Q: The target is a DUF4351 domain-containing protein from Nostocaceae.

Target sequence: MHIVTNWMEEGIEQGRRQGFELGINRGIEREKKLIVHLIKKKLGTIDAELETQIISLNLNVVERLAEATFDFSTVEDLRNWLDNL

Starting nanobody, numbered sequentially: EVQLLESGGGLVQAGDSLRLSCAASGRTSSIKTMGWFRQAPGKEREFVAAIRLSDGSTYYADSVKGRFTISRDNAKNTVYLQMNSLKPEDTAIYYCAATLVPPRNGAGDDGLYAYWGQGTQVTVSS

Modelled complex:
């Protein structure tokens, strides 16, 4: 039987919190990259600066972009949308 | 990446002025807007002011209009917040923040800000 001490218990709980936060952040990054991928499927190639701008936004803003993309025809529509935030 | 460093906070009396500075370093050429947010104890973080680096357009929260002025020195990658006629309700931690998008309407939306400083304390006593 393994005896768990206070310092060991604190280390385990800290590791659990860090792992949960890492999982949430990776999920957010994955969703943003999926949205960027879908935008590229609709509009074609977008430059690296534009992609970096999109990923820099909070997830709720990127989700609004994803909805707006249904109405885009060109990359210029995407640029105009970002310029009017 | 981009690092933001605030300075100039402190303890002042109501009616005094104070100037905050925020120096940007790293890949600063990608920054489009720099701004200030503040957070008082027990309150949500709120927008204070922002300046678009391309054309110098400025944006202010209603609570600070006429008292605070944001300005920039592009040669030093630094923005300033001149805070005049300070009130006890201006007491907060002030955070510098920067966008990679050029907002026109949403300069006060913290969801547009990619980089944040650690904050500087401003305390205004009555």

A: Every structure and effect here is a computed prediction, with no lab measurement behind it.

Q: What does L100F/G106E do in the nanobody's CDR3?

A: Predicted binding is about the same, so the starting design remains the template. F100 keeps leucine's backbone hydrogen bond to target Q53 and its packing on S56, and also reaches T52. E106 keeps the backbone bond to target L85, packs against it and forms a salt bridge with R64. The added contacts bring no clear net gain.

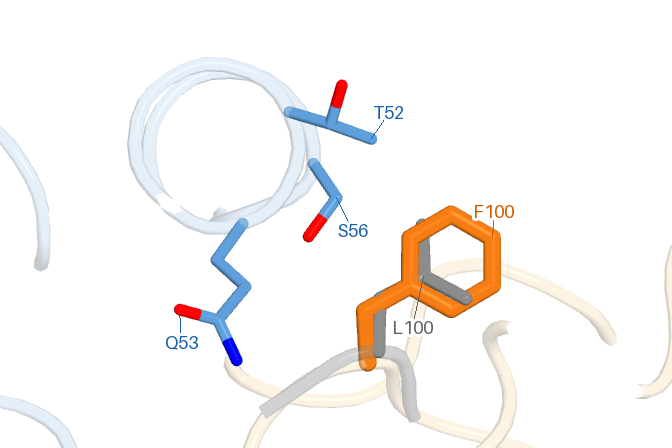
L100F beside target T52, Q53 and S56, with the old side chain gray, the new one orange and target residues blue. Dashes in these pictures mark polar contacts in a single prediction; the text counts only contacts that most of the models share.

Q: What about V101L/P102I/L112G, also in CDR3?

A: The mutant is predicted to bind far more weakly, with no reliable pose. In the template, V101 rests on target Q53 and L57, P102 on D83, and L112 on L57, V61 and L85. Glycine removes that last hydrophobic side chain, a plausible cause, though all three mutations may contribute.

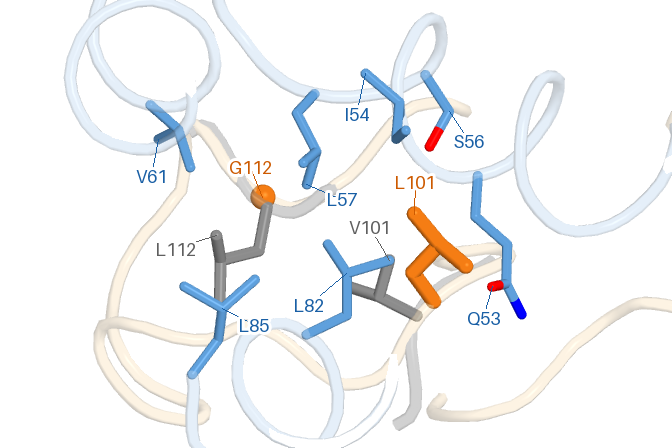
V101L and L112G overlaid on the template's pose, near target Q53, L57, V61 and L85.

Q: And N105Y/D109E?

A: This pair is predicted to bind more tightly and becomes the template. Y105 trades asparagine's hydrogen bond to the backbone of target N84 for packing on N84 and L85, keeping the backbone bond to L85. E109 preserves the salt bridge to target R64, perhaps reaching it more comfortably with its longer side chain. Either mutation could be responsible.

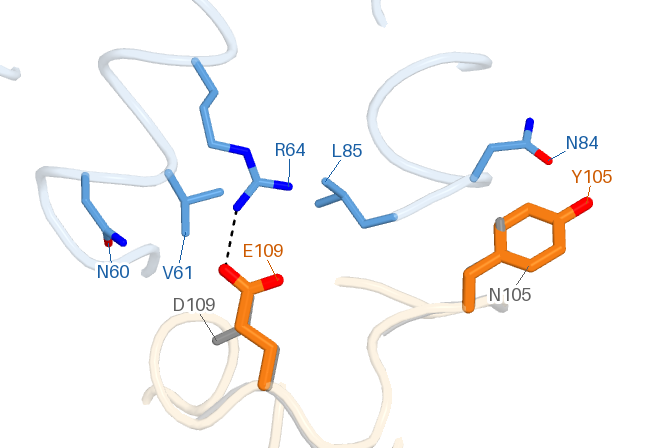
N105Y and D109E with target R64, N84 and L85.

Q: How does S30R/Y105N/A107P compare?

A: It is predicted to bind more weakly. R30, in CDR1, only grazes target T52, and position 107 makes no lasting contact before or after. N105 swaps tyrosine's packing for its earlier hydrogen bond to target N84, while binder L112 loses target L57. Proline might constrain the loop unhelpfully, but its effect is not isolated.

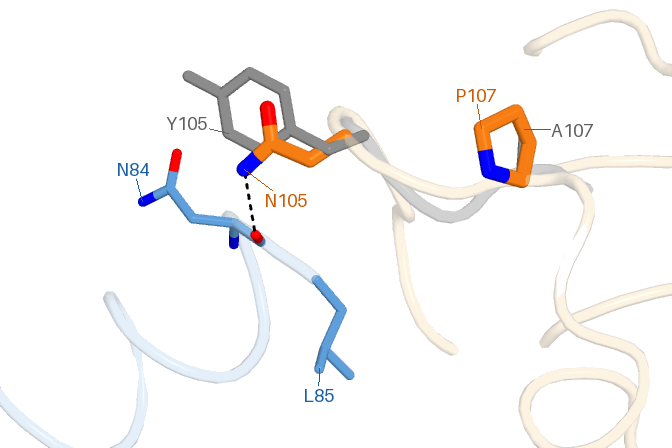
Y105N and A107P near target N84 and L85.

Q: What happens with R104F/E109Q/L112F?

A: Much weaker binding is predicted, and no dependable pose emerges. Binder R104 had a backbone bond to target L85. Glutamine removes the charge that paired with target R64, and phenylalanine may fit poorly where L112 sat.

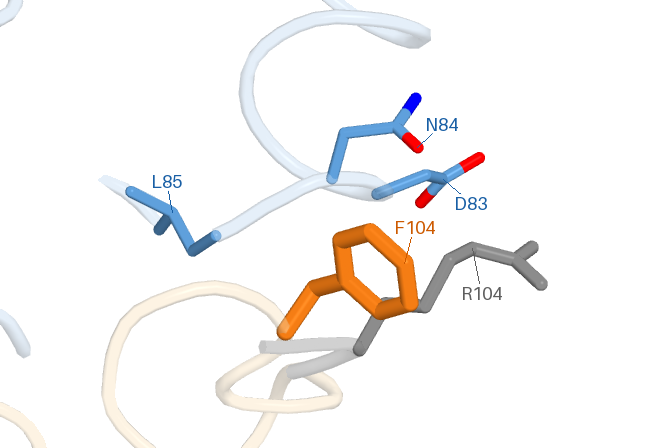
R104F overlaid on the template's pose, by target D83, N84 and L85.

Q: And P102G/G106P?

A: This mutant is predicted to bind far more weakly. Where proline packed on target D83, G102 only brushes L82 through L85. P106 loses the backbone bond to target L85, possibly because proline has no amide hydrogen to donate. Binder Y105 also loses its N84 packing and L85 bond, and L112 leaves L57, suggesting a wider disturbance of the loop.

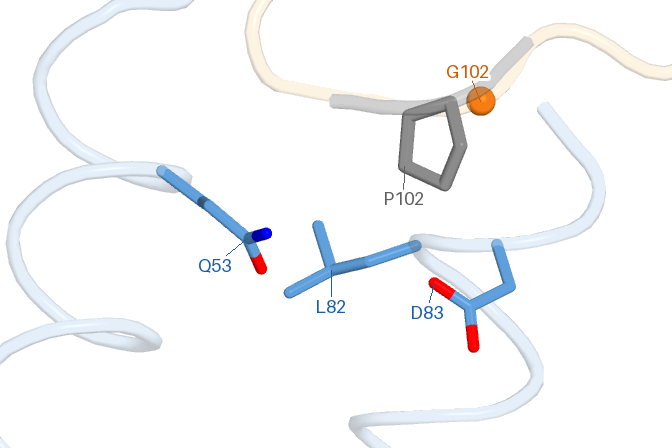
P102G with target Q53, L82 and D83.

Q: What does P102A/G111A/L112E do?

A: The prediction is much weaker binding, without a trustworthy pose. E112 puts a charge where leucine met hydrophobic target residues, which is probably costly. The alanines replace the proline against target D83 and the glycine whose backbone bonded to N58, so they may also alter the loop's shape.

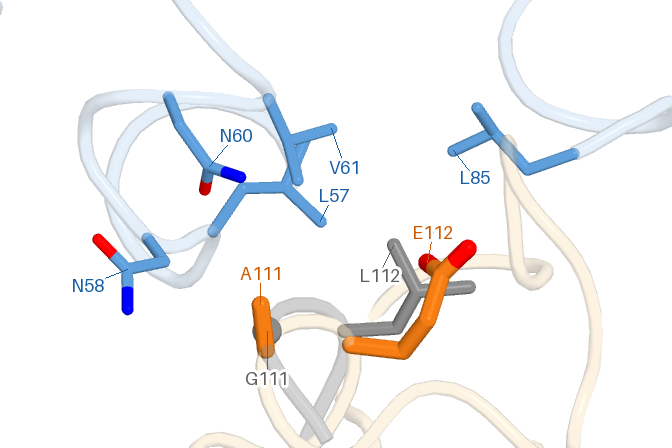
G111A and L112E overlaid on the template's pose, near target L57, N58, V61 and L85.

Q: How about V101T/G111F/L112V?

A: It too is predicted to bind far more weakly, with its placement unresolved. Threonine brings a hydroxyl to valine's spot by target L57, phenylalanine adds bulk by N58, and V112 shortens the reach toward V61 and L85. Any of these could spoil the fit.

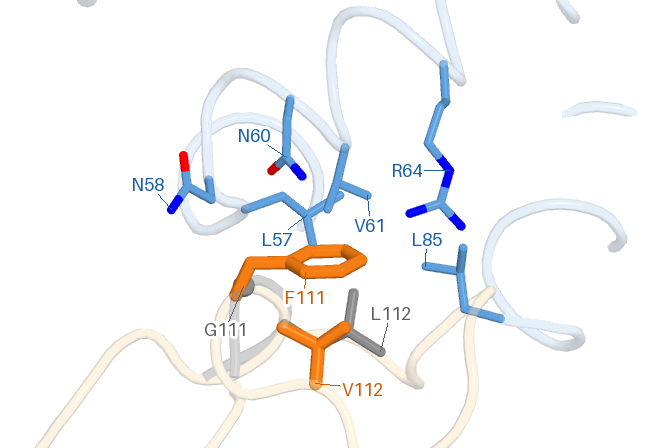
G111F and L112V overlaid on the template's pose, near target L57, N58, V61 and L85.

Q: And V101L/P103F?

A: Predicted binding is much weaker. L101 still packs on target Q53 and L57, and F103, like the proline, hardly meets L85. Between them, however, binder P102 loses target D83. Larger neighbours may displace it, though the contacts explain little of so large a drop.

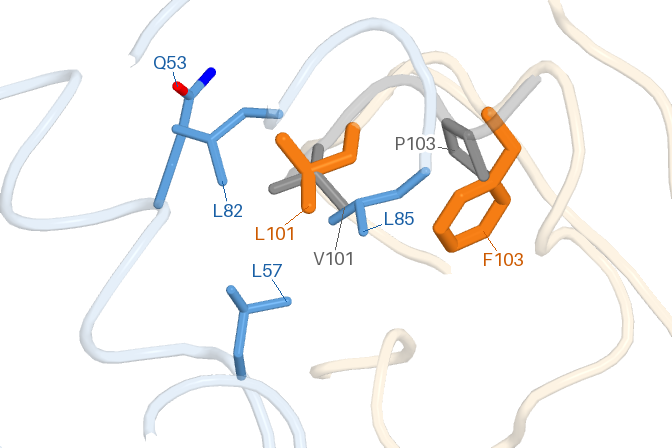
V101L and P103F among target Q53, L57, L82 and L85.

Q: What comes of V101S/G106L?

A: The pair is predicted to bind far more weakly, and the model settles on no convincing pose. Serine gives up much of the nonpolar surface valine laid against target Q53 and L57. Leucine replaces the glycine bonded to target L85, but glutamate was accommodated there earlier, so simply having a side chain is an unlikely explanation.

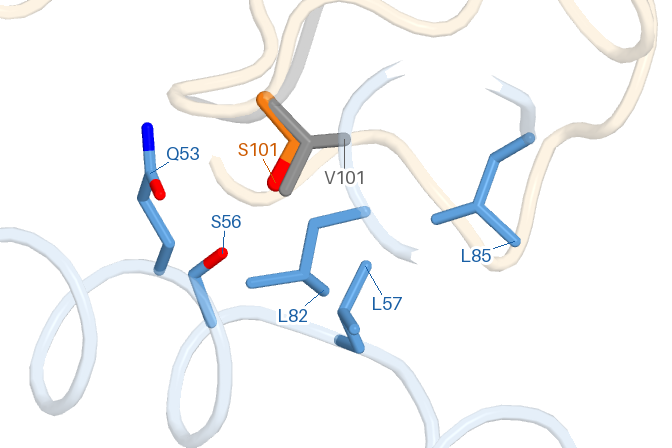
V101S overlaid on the template's pose, near target Q53, S56 and L57.

Q: What about T99S/P103A/Y105N in CDR3?

A: Tighter binding is predicted, and this mutant becomes the template. Position 99 makes no steady contact either way, and A103 only skims target L85, as proline did. N105 gives up tyrosine's packing and backbone bond, just grazing L85, and binder L112 loses target L57. These contacts don't explain the gain, which might come from how the loop settles. Y105N also appeared in a weaker mutant, so it earns no credit alone.

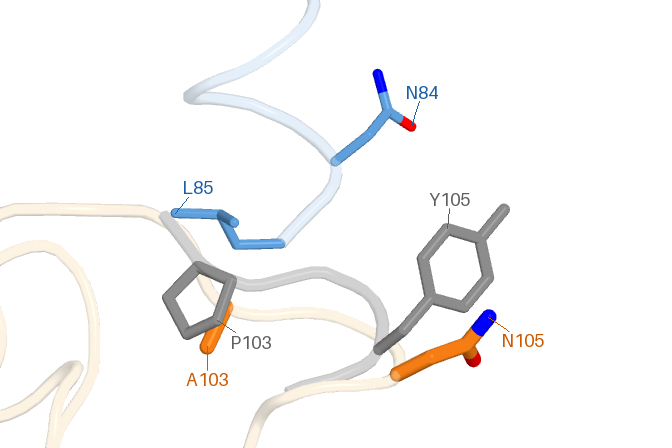
Y105N and P103A beside target N84 and L85.

Q: How does L100F/N105R/G106Y fare?

A: It is predicted to bind more weakly. F100 again adds target T52 to the Q53 and S56 contacts. R105 regains a backbone bond to target L85, and Y106 keeps its own while adding packing there. More contacts accompany a poorer result, so they leave the cause unclear.

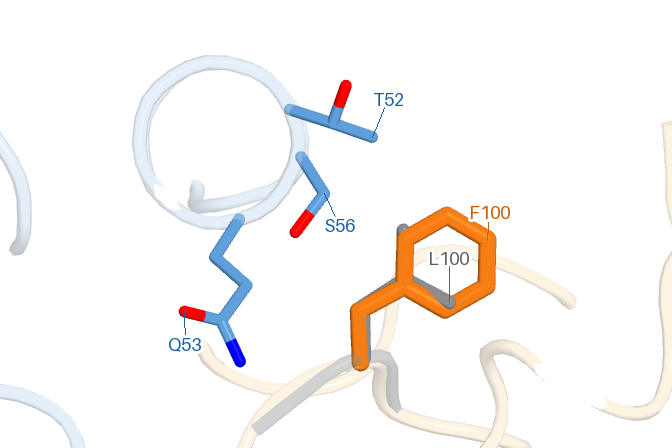
L100F against target T52, Q53 and S56.

Q: And L100I/P102D/L112M?

A: That combination is predicted to bind much more weakly. I100 adds packing on target T52 and Q53, but D102 scarcely touches D83, whose like charge may repel it. M112 gives up target V61 and L85 and merely brushes L57. Binder V101 loses L57, while R104 leaves N84 and moves its backbone bond from L85 to D83.

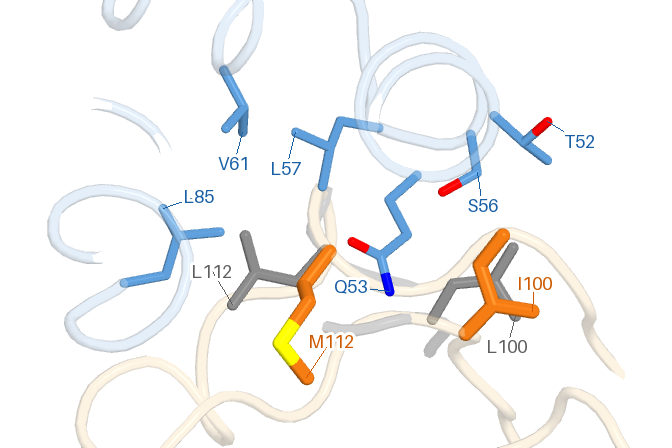
L100I and L112M with target T52, Q53, S56, L57, V61 and L85.

Q: What does K32R/L100Y/A114S do?

A: Far weaker binding is predicted. R32 in CDR1 keeps the salt bridge to target E49, Y100 adds T52, and S114 replaces packing on S56 with a hydrogen bond to its backbone. Elsewhere, binder R104 gains a salt bridge to target D83 and N105 bonds to N84, but P102 loses D83 and R104 loses N84 and L85. The new polar contacts apparently cannot make up for that shift.

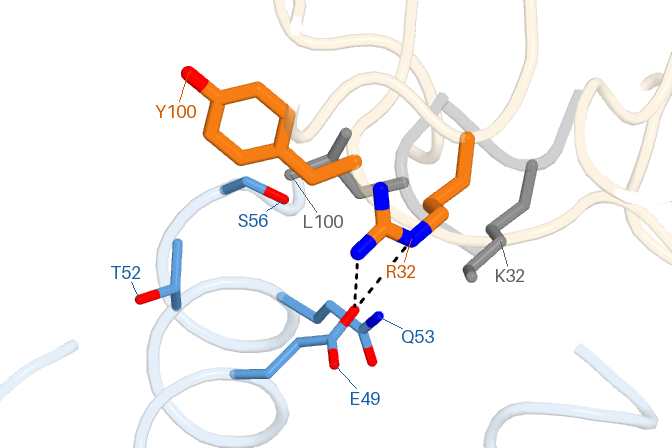
L100Y and K32R with target E49, T52, Q53 and S56.

Q: And E109Y/A114V?

A: This mutant is predicted to bind far more weakly. Y109 packs on target V61 instead of forming the salt bridge with R64, while V114 sits on S56 as alanine did. The lost charge pair is the likelier cause, although valine's bulk could matter too.

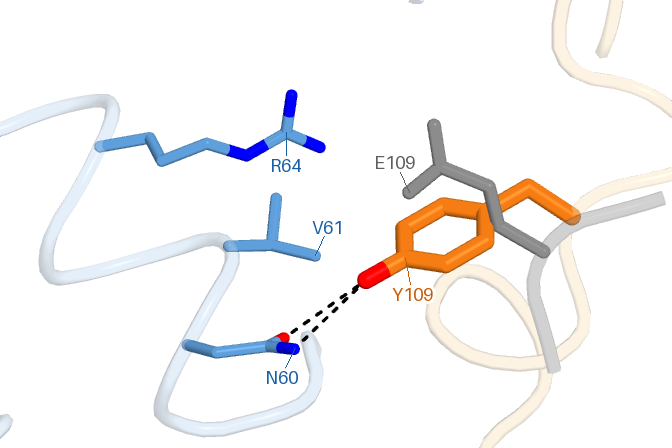
E109Y near target N60, V61 and R64.

Q: What about S30R/S57T, in the nanobody's CDR1 and CDR2?

A: Predicted binding is essentially unchanged, and the template stays. Neither serine had a steady contact. R30 only grazes target T52 and binder T57 stays out of contact, consistent with both lying outside the main interface.

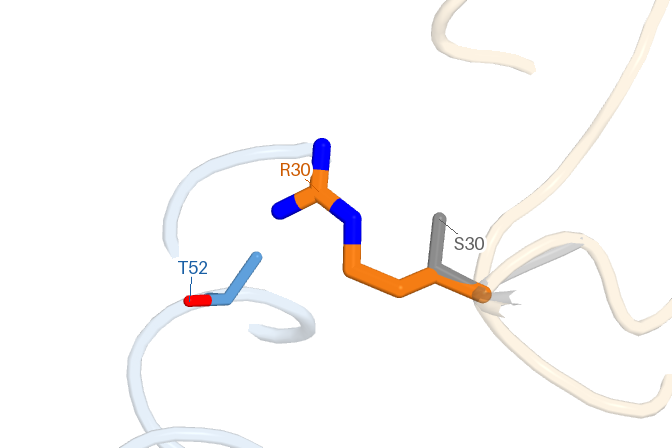
S30R beside target T52.

Q: And L100A/R104Y?

A: It is predicted to bind much more weakly. A100 keeps the backbone bond to target Q53 but no longer packs on S56. Y104 leans on target D83, losing arginine's hydrogen bonds to D83 and L85 and its packing on N84. Binder P102 loses D83, and L112 loses V61 and L85, suggesting the damage spreads along the loop.

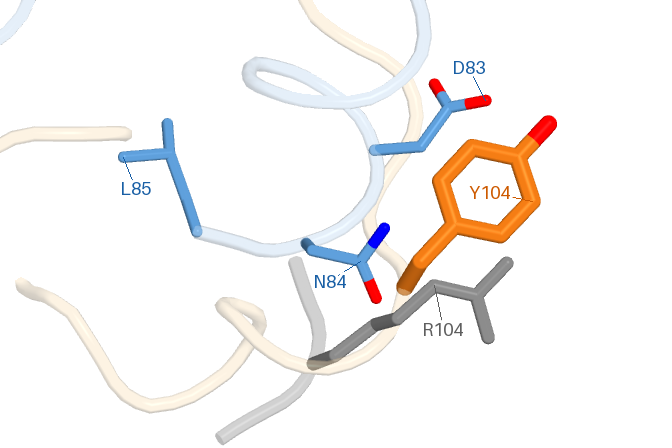
R104Y with target D83, N84 and L85.

Q: Which design is best overall?

A: The template carrying T99S/P103A/D109E, with position 105 back to asparagine. It is predicted to bind far more tightly than the starting design, with a confidently modelled interface.

Final sequence: EVQLLESGGGLVQAGDSLRLSCAASGRTSSIKTMGWFRQAPGKEREFVAAIRLSDGSTYYADSVKGRFTISRDNAKNTVYLQMNSLKPEDTAIYYCAASLVPARNGAGEDGLYAYWGQGTQVTVSS

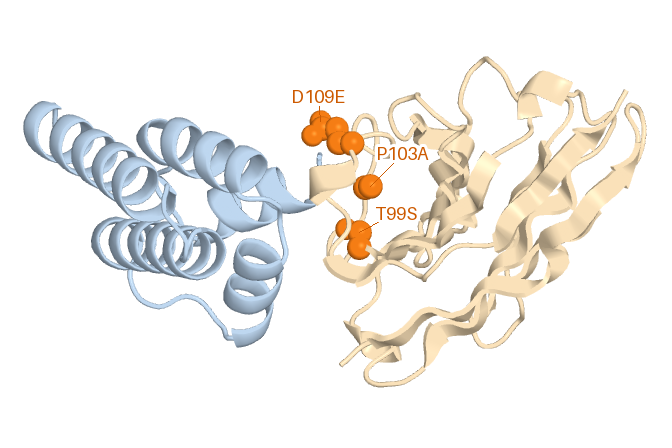
The final complex, with the target pale blue, the binder pale orange and side chains that differ from the start as orange spheres.

Q: What does this target want from a binder?

A: The predictions favor a CDR3 that fits closely between the target's Q53 to R64 stretch and its D83 to L85 end. Keep the binder's nonpolar side chains: L100 on target S56, V101 on Q53 and L57, P102 on D83, L112 on V61 and L85, and small A114 on S56. Every mutant altering binder position 101, 102 or 112 is predicted to bind far more weakly, though none changes one alone.

Charge pairs flank that packing, with binder K32 facing target E49 and an acid at 109, glutamate in the best design, facing R64. Backbone hydrogen bonds join binder L100 to target Q53, R104 and G106 to L85, and G111 to N58. Arginine is favored at 104, where it also engages target D83 and N84, and glycine is the safest choice at 106 and 111.

The predictions argue against removing the charge at binder position 109, putting aromatics at 104 or proline at 106, and resizing or charging L112. Extra contacts alone are a poor guide, since several mutants gain them without any gain in predicted binding.